Ranking nanobody variants against a short-chain dehydrogenase

The target is a short-chain dehydrogenase from Pseudomonas, shown in whole or in part: MSSHISMTHNEHSIPVLLVSSEAPLDVLHSSAASRFLAVTQMMESLASLDISSAKGADVQQLAHAAAMLLRDGCDVMDVLGRQIRLRV

The starting nanobody, numbered sequentially along its chain, is: QVQLVESGGGLVQAGGSLRLSCAASGFTFPSNNMAWFRRAPGKEREFVAAITDDFDITLYTDSVKGRFTISRDHAKNTVSLQMNSLRPEDTAVYYCAMAGRGRRRPYWGQGTRVTVSA

This is the structural model for those sequences.
């Protein structure tokens, strides 16, 4: 098993963004959880505001940032799940 | 109890600038989106700008994009609205808002009046 696993959002398929498969399980977990929490708080807070007239390009930028954080969190969770199975 | 206090409103000629500020207190949550809304005479309150707590992502209504800049100081729990190239159409009472968590309604300040003369 490689000691580093490539994340999904690497430009030109060049492995710049990597997850350490050797990281402690609790660090892998907290890293993924923090990304999910950031998006959760962002979305819940915005839902309480009437931003229906916000510029569509700004809303698209927000959605893109949220999608990147969620994909990163999912990639880390995938590594965590695999390492739990290997280390148990 | 959450309190929002706006300042910086006033009278300015068209083409001029103003900077609004909003001090937020009475909360301990680090992740709260902040916004500015405005109410022109005879009109409904409308969205102007918002800034997310995480990553300071900014959103603007079309009519102010490029002229207004929202920013925040997380250490002081303040949000500011820099308003440049002001037009008479920008005349309104400007309200600071903080997004509620979950399904709670937003918190609102008392408003600060901005008047842009031709």
């Amino acid at each position: 098993m490689s000691s580093h696993i490539s994340m999904t959002h690497n430009e030109h398929s060049i492995p710049v963004l990597l997850v350490s498969s050797e990281a402690p399980l609790d660090v892998l977990h907290s890293s993924a959880a923090s990304r999910f929490l950031a998006v959760t708080q962002m979305m819940e807070s915005l839902a309480s505001l009437d931003i229906s007239s916000a510029k569509g390009a700004d809303v698209q930028q927000l959605a893109h940032a949220a999608a990147m954080l969620l994909r990163d969190g999912c990639d880390v969770m995938d590594v965590l799940g695999r390492q739990i199975r290997l280390r148990v | 109890q959450v309190q929002l206090v706006e300042s910086g409103g006033g009278l300015v000629q068209a083409g001029g600038s103003l900077r609004l500020s909003c001090a937020a207190s009475g909360f301990t949550f680090p992740s709260n989106n902040m916004a500015w809304f405005r109410r022109a005479p005879g009109k409904e309150r409308e969205f102007v700008a918002a800034i997310t707590d995480d990553f300071d992502i900014t959103l603007y209504t079309d009519s102010v994009k490029g002229r207004f800049t929202i920013s925040r100081d997380h250490a002081k729990n303040t949000v500011s609205l820099q308003m440049n190239s002001l037009r008479p159409e920008d005349t309104a009472v400007y309200y600071c808002a903080m997004a509620g968590r979950g399904r709670r309604r937003p918190y609102w300040g008392q408003g600060t009046r901005v008047t842009v003369s031709a």

All structures and changes in binding described here are computer predictions, not laboratory measurements.

1. Problem: How does Leu59Asn, in the binder's CDR2, compare with the starting design? Solution: It underperforms in silico and is set aside. Leu59 rests against target Ala54, Asp58 and Val59, whereas the mutant cannot be placed reliably on the target. Asparagine is close to leucine in size, so its polar amide is probably what suits this largely nonpolar contact poorly.

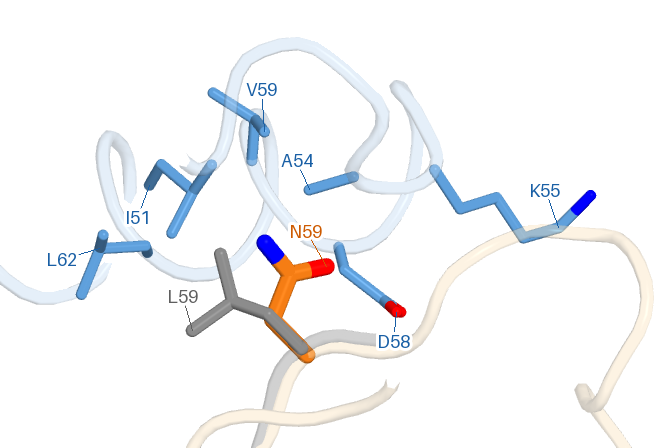
Leu59Asn is laid onto the earlier design's pose, with the old side chain in gray, the new one in orange, and target residues including Ala54, Asp58 and Val59 in blue. Throughout, dashed lines are the polar contacts of just the one model drawn; the discussion ignores those that don't recur across predictions.

2. Problem: What does Arg101Pro do in CDR3? Solution: This mutant outperforms the start and becomes the working design. Arg101 only grazes target Gln41, while proline packs against it, and the backbone of binder Gly102 gains a hydrogen bond to target Glu44. Proline restricts backbone motion, which may hold the loop in a shape that fits this helix.

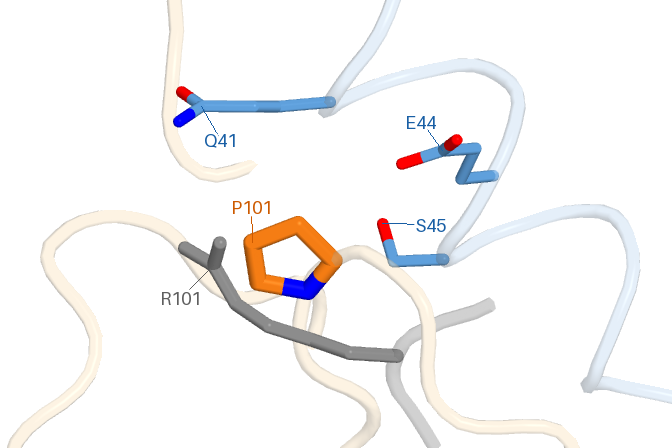
Arg101Pro is shown beside target Gln41, Glu44 and Ser45.

3. Problem: How does Asp54Leu, in CDR2, fare? Solution: It outperforms the working design and is carried forward with Pro101. Aspartate scarcely reaches target Ala38 and Met42, but leucine settles against both. These helical residues are nonpolar, so they likely favor a hydrocarbon neighbor over a carboxylate that is costly to remove from water.

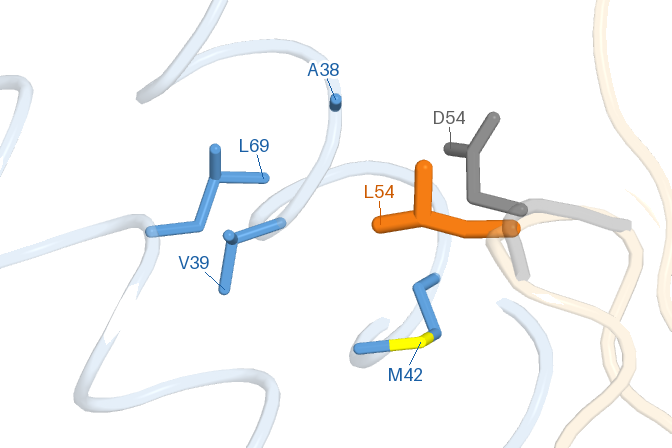
Asp54Leu appears with target Ala38, Val39, Met42 and Leu69.

4. Problem: What happens when Leu59Phe in CDR2 is paired with Pro101Leu in CDR3? Solution: The pair underperforms by a wide margin, and neither replacement stays. In the working design, Leu59 meets target Ala54, Asp58 and Val59, and Pro101 meets target Gln41. The mutant has no dependable binding pose, so its contacts cannot show whether added bulk, a looser loop or both are responsible.

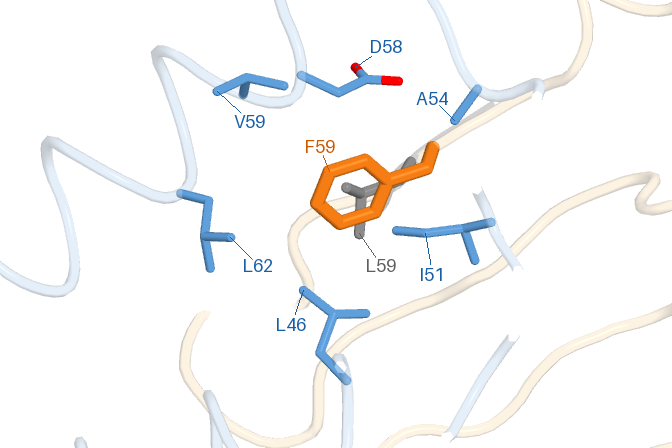
Leu59Phe is drawn among target Leu46, Ile51, Ala54, Asp58, Val59 and Leu62.

5. Problem: What if Leu59Phe comes with Asn33Val in CDR1? Solution: The mutant ties with the working design, which is retained. Asn33 hydrogen-bonds to target Ser45 and the backbone of Met42 and touches Leu46; valine gives up those bonds and packs against Ser45, Leu46 and Leu49. Phe59 adds target Leu46, Ile51 and Leu62 but leaves Val59, and binder Thr61 loses its bond to the backbone of target Ser53. The gains and losses may cancel.

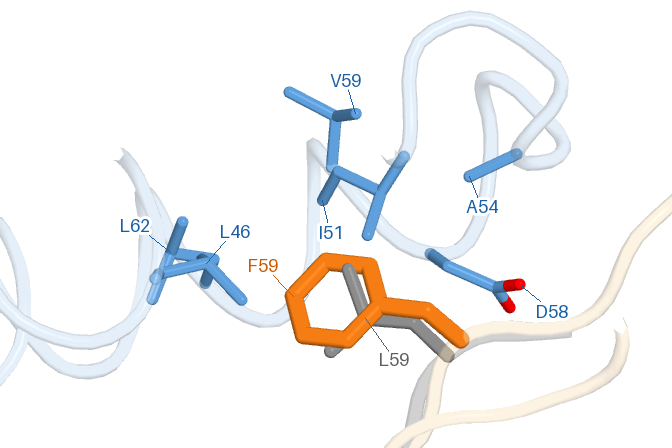
Leu59Phe is shown with nearby target residues, including Leu46, Ile51 and Leu62.

6. Problem: How does Leu59Asn behave now that the binder carries Leu54 and Pro101? Solution: It underperforms heavily, so leucine stays. Once again, replacing the side chain that covers target Ala54, Asp58 and Val59 leaves no trustworthy pose. The contacts gained elsewhere apparently cannot make up for a polar residue here.

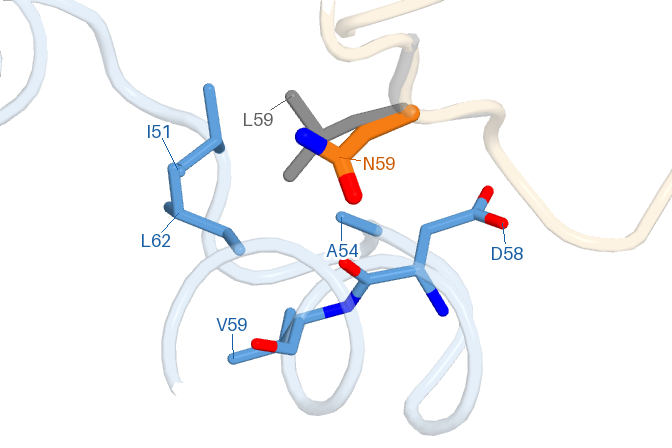
Leu59Asn is laid onto the earlier design's pose near target Ile51, Ala54, Asp58, Val59 and Leu62.

7. Problem: What is the effect of Ala97Gly, at the base of CDR3? Solution: The two designs perform about equally in silico, and alanine is kept. Ala97 only brushes target Leu49, and glycine makes no lasting contact. The lost methyl group seems to contribute little to the interface.

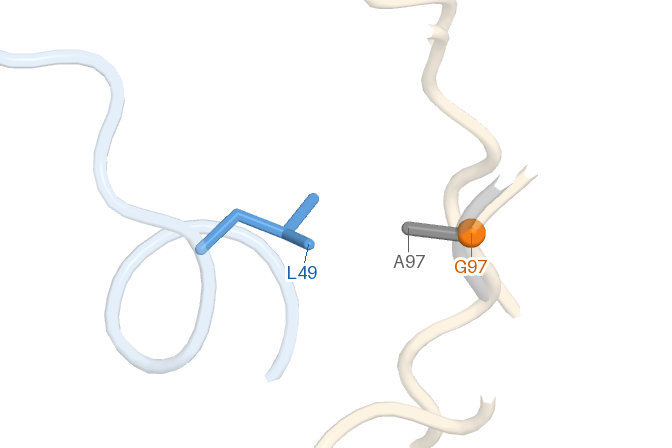
Ala97Gly is shown near target Leu49.

8. Problem: How does Arg103Gly, further along CDR3, turn out? Solution: It underperforms and is dropped. Arg103 has no stable target partner, while glycine lightly touches target Glu44 and Ser48. Binder Pro101, however, loses its packing against target Gln41. Glycine's flexibility may unsettle the loop, which would let a position matter even without a direct contact.

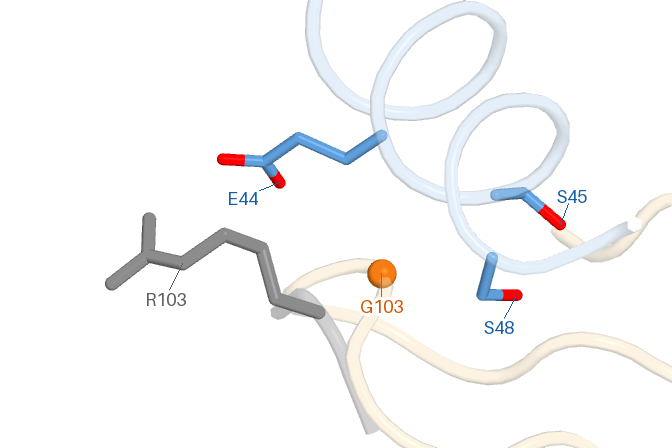
Arg103Gly appears alongside target Glu44, Ser45 and Ser48.

9. Problem: What follows from combining Ala35Gly in CDR1 with Arg104Tyr in CDR3? Solution: The combination underperforms, leaving the working design unchanged. Glycine gives up the contact Ala35 makes with target Leu49. Arg104 barely reaches target Ser48, whereas Tyr104 hydrogen-bonds to it through its own backbone. The backbones of binder Asn33 and Ala99 gain bonds to target Ser45, but binder Thr61 loses one to target Ser53. The new bonds appear not to repay the losses, though neither replacement can be singled out.

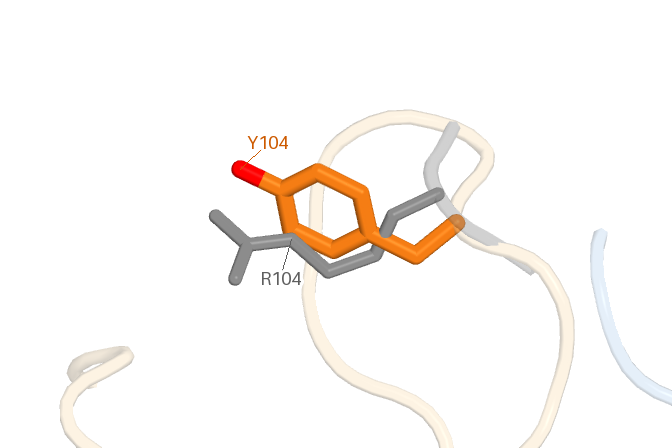
Arg104Tyr is shown with no target residue close enough to be drawn.

10. Problem: How do Pro30Trp in CDR1 and Leu59Ile in CDR2 perform together? Solution: They underperform severely, and both are discarded. Pro30 lies just within reach of target Gln41, and Leu59 sits on target Ala54, Asp58 and Val59, but the mutant's placement is too uncertain to assign contacts. A bulky tryptophan could disturb CDR1, or isoleucine's different branching could fit poorly; this mutant does not separate the two.

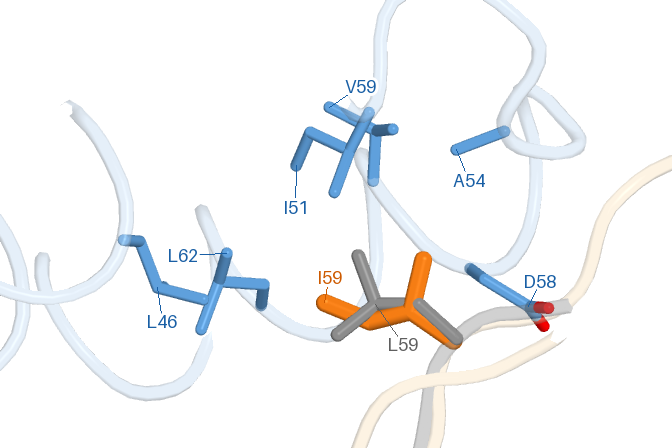
Leu59Ile is drawn with target residues including Ala54, Asp58 and Val59.

11. Problem: What does Thr52Ile do in CDR2? Solution: It underperforms in silico, so threonine remains. Thr52 packs against target Met42. Isoleucine keeps that contact and adds target Leu62, but binder Leu54 comes away from target Ala38. The larger side chain may win its new contact by shifting a well-placed neighbor.

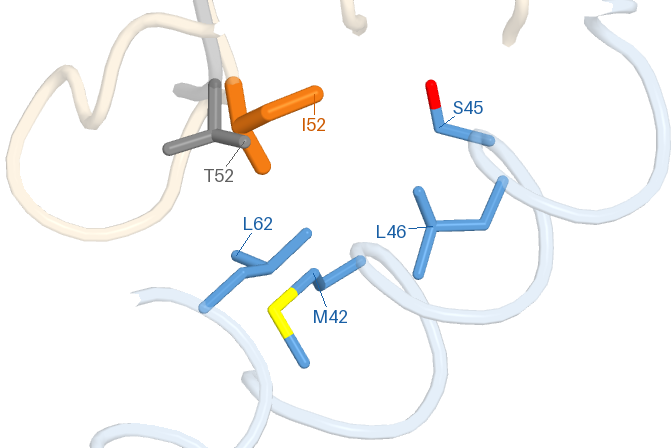
Thr52Ile is shown with target Met42, Ser45, Leu46 and Leu62.

12. Problem: How does Leu59Phe fare on its own? Solution: Alone, it underperforms and is not adopted. The ring keeps leucine's partners and also reaches target Leu46, Ile51 and Leu62. Yet binder Thr61 loses its hydrogen bonds to target Ser53, and binder Asp62 stops packing against target Lys55, suggesting that the bulk pries this target loop from the framework. By comparison, Pro101Leu appears to deepen the loss in mutant 4, and Asn33Val to offset it in mutant 5.

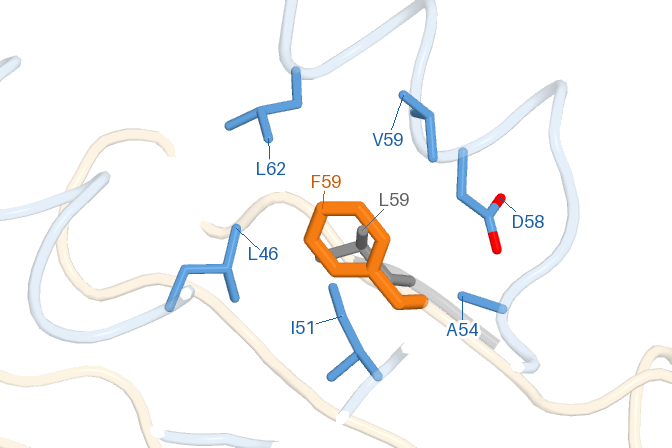
Leu59Phe sits among target Leu46, Ile51, Ala54, Asp58, Val59 and Leu62.

13. Problem: What is the result of Asn33Tyr in CDR1? Solution: The mutant underperforms and is set aside. Tyrosine retains a hydrogen bond to the backbone of target Met42, loses the one to Ser45, and spreads over Met42, Ser45, Leu46 and Leu49. Meanwhile, binder Ala35, Thr52 and Leu54 lose their respective contacts with target Leu49, Met42 and Ala38. The ring probably crowds its neighbors off the target.

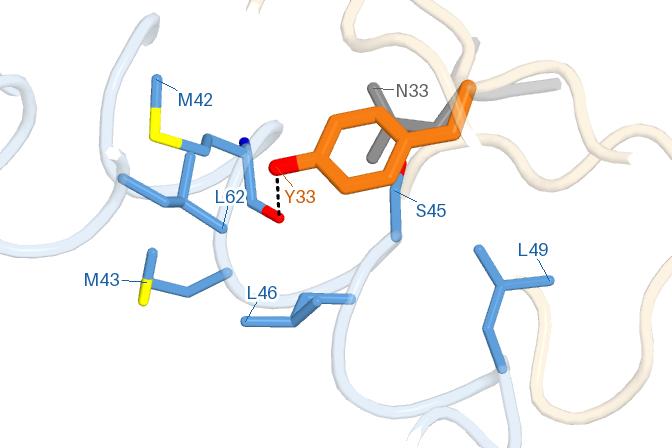
Asn33Tyr appears with target residues including Met42, Ser45, Leu46 and Leu49.

14. Problem: How does Pro106His, near the end of CDR3, compare? Solution: Histidine underperforms proline, which stays. Pro106 lies against target Leu49. Histidine touches both Ser48 and Leu49 and hydrogen-bonds to their backbones, but binder Ala35 loses its contact with Leu49. The new bonds may not cover the cost of burying a polar ring and giving up proline's rigidity.

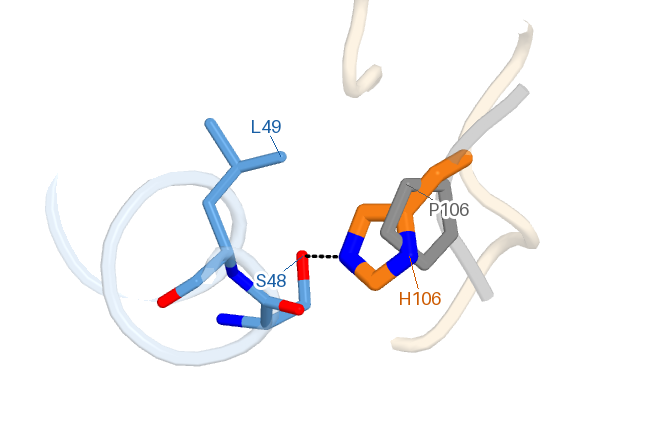
Pro106His is shown beside target Ser48 and Leu49.

15. Problem: What comes of Ser31Phe in CDR1? Solution: It underperforms in silico and is not carried forward. Serine contacts target Gln41, and phenylalanine keeps that contact while adding target Ala38. Nothing is visibly lost, so the contacts do not explain this result.

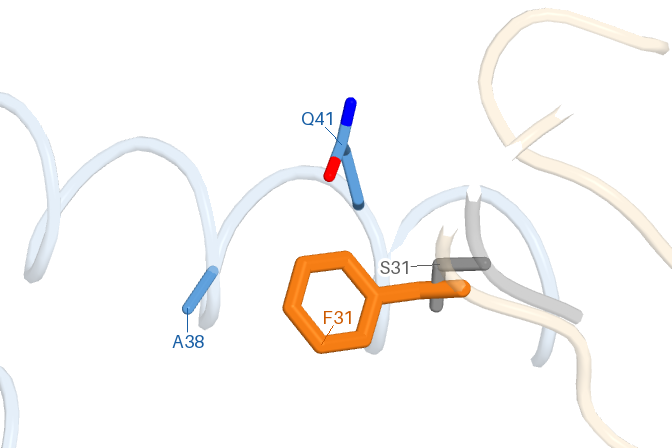
Ser31Phe is drawn next to target Ala38 and Gln41.

16. Problem: What happens when Asn33Val in CDR1 is joined by Ile57Gly in CDR2? Solution: The mutant outperforms by a wide margin and becomes the working design. Valine again trades asparagine's hydrogen bonds for packing against target Ser45, Leu46 and Leu49. Ile57 rests on target Gln61 and Leu62, whereas glycine only skims Leu62. Binder Ala35 loses target Leu49, but binder Phe37, Leu54 and Phe55 gain contacts with target Leu49, Val39 and Met42, respectively. A compact nonpolar residue and a trimmed CDR2 may together let the surfaces settle closer, though neither replacement is tested alone.

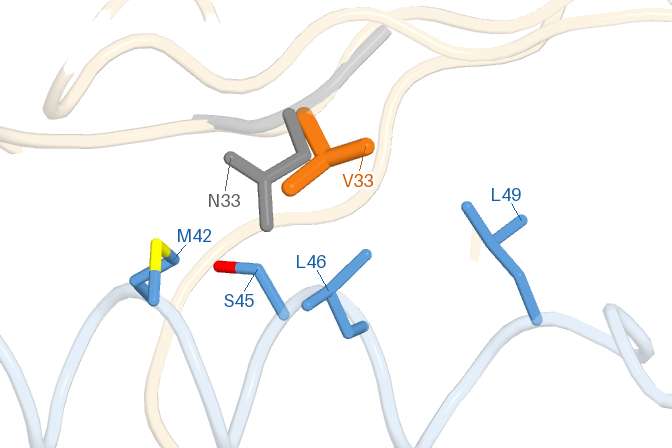
Asn33Val is shown with target Met42, Ser45, Leu46 and Leu49.

17. Problem: What does Leu54Pro do in CDR2? Solution: It runs about level with the working design, so leucine is retained. Proline holds on to target Ala38 and Met42 but not Val39. Binder Asn32 picks up target Gln41 and Met42 as binder Ser31 lets go of Gln41. Together with mutant 3, this suggests that nonpolar cover for Ala38 and Met42 matters more than the exact side chain.

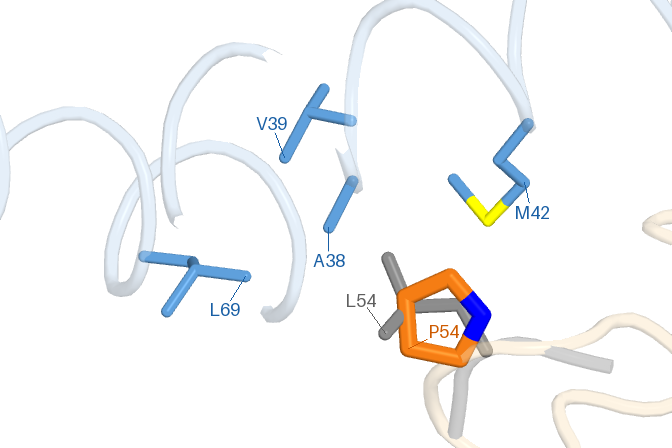
Leu54Pro appears with target Ala38, Val39, Met42 and Leu69.

18. Problem: How does Pro101Glu fare in CDR3? Solution: It underperforms sharply, and proline stays. Pro101 packs against target Gln41, while glutamate finds no consistent partner. Binder Ser31, Val33 and Thr52 also lose target Gln41, Leu49 and Leu46, respectively, although binder Asn32 and Leu54 make new contacts. Losing proline's constraint may shift the whole interface, and a negative charge near target Glu44 could add to the cost.

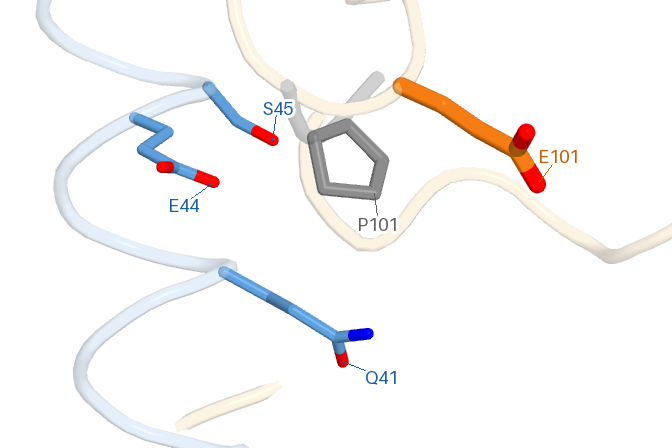
Pro101Glu is shown near target Gln41, Glu44 and Ser45.

The best design overall carries Asn33Val, Asp54Leu, Ile57Gly and Arg101Pro. It far outperforms the start in silico, and its interface is predicted with confidence.

Its sequence is: QVQLVESGGGLVQAGGSLRLSCAASGFTFPSNVMAWFRRAPGKEREFVAAITDLFDGTLYTDSVKGRFTISRDHAKNTVSLQMNSLRPEDTAVYYCAMAGPGRRRPYWGQGTRVTVSA

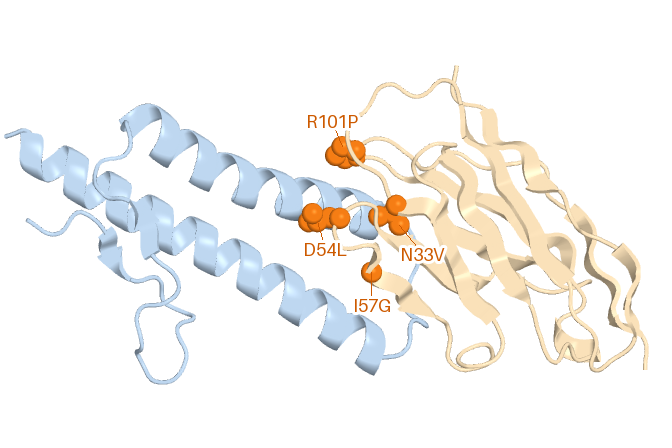
The whole final complex shows the target in pale blue and the binder in pale orange, with side chains that differ from the start as orange spheres.

Against this target, the predictions favor nonpolar side chains of modest size at several positions facing the helices. Binder Val33 covers target Ser45, Leu46 and Leu49, and is favored in combination with Gly57. Binder Leu54 covers target Ala38, Val39 and Met42, with proline doing about as well. Binder Thr52 and Phe55 also meet target Met42, while Phe37, Ala99 and Pro106 gather around target Leu49. In CDR3, proline is the preferred residue tried at position 101, packing against target Gln41 while the backbones of the flanking glycines bond to target Ser45 and Glu44.

Around the target's loop, the predictions favor leucine at binder position 59, against target Ala54, Asp58 and Val59. The framework completes this part of the modelled interface: Phe47 packs against target Ile51 and Ala54, Tyr60 hydrogen-bonds through its backbone to target Lys55 and Asp58, Thr61 bonds to target Ser53, and Asp62 and Lys65 form salt bridges with target Lys55 and Asp58, respectively.

On the binder, the predictions disfavor asparagine or phenylalanine at 59, aspartate at 54, arginine or glutamate at 101, glycine at 103, and the larger side chains tried at 31, 33, 52 and 106. An added contact often comes at a neighbor's expense, so a replacement is best judged by what happens to the whole predicted interface.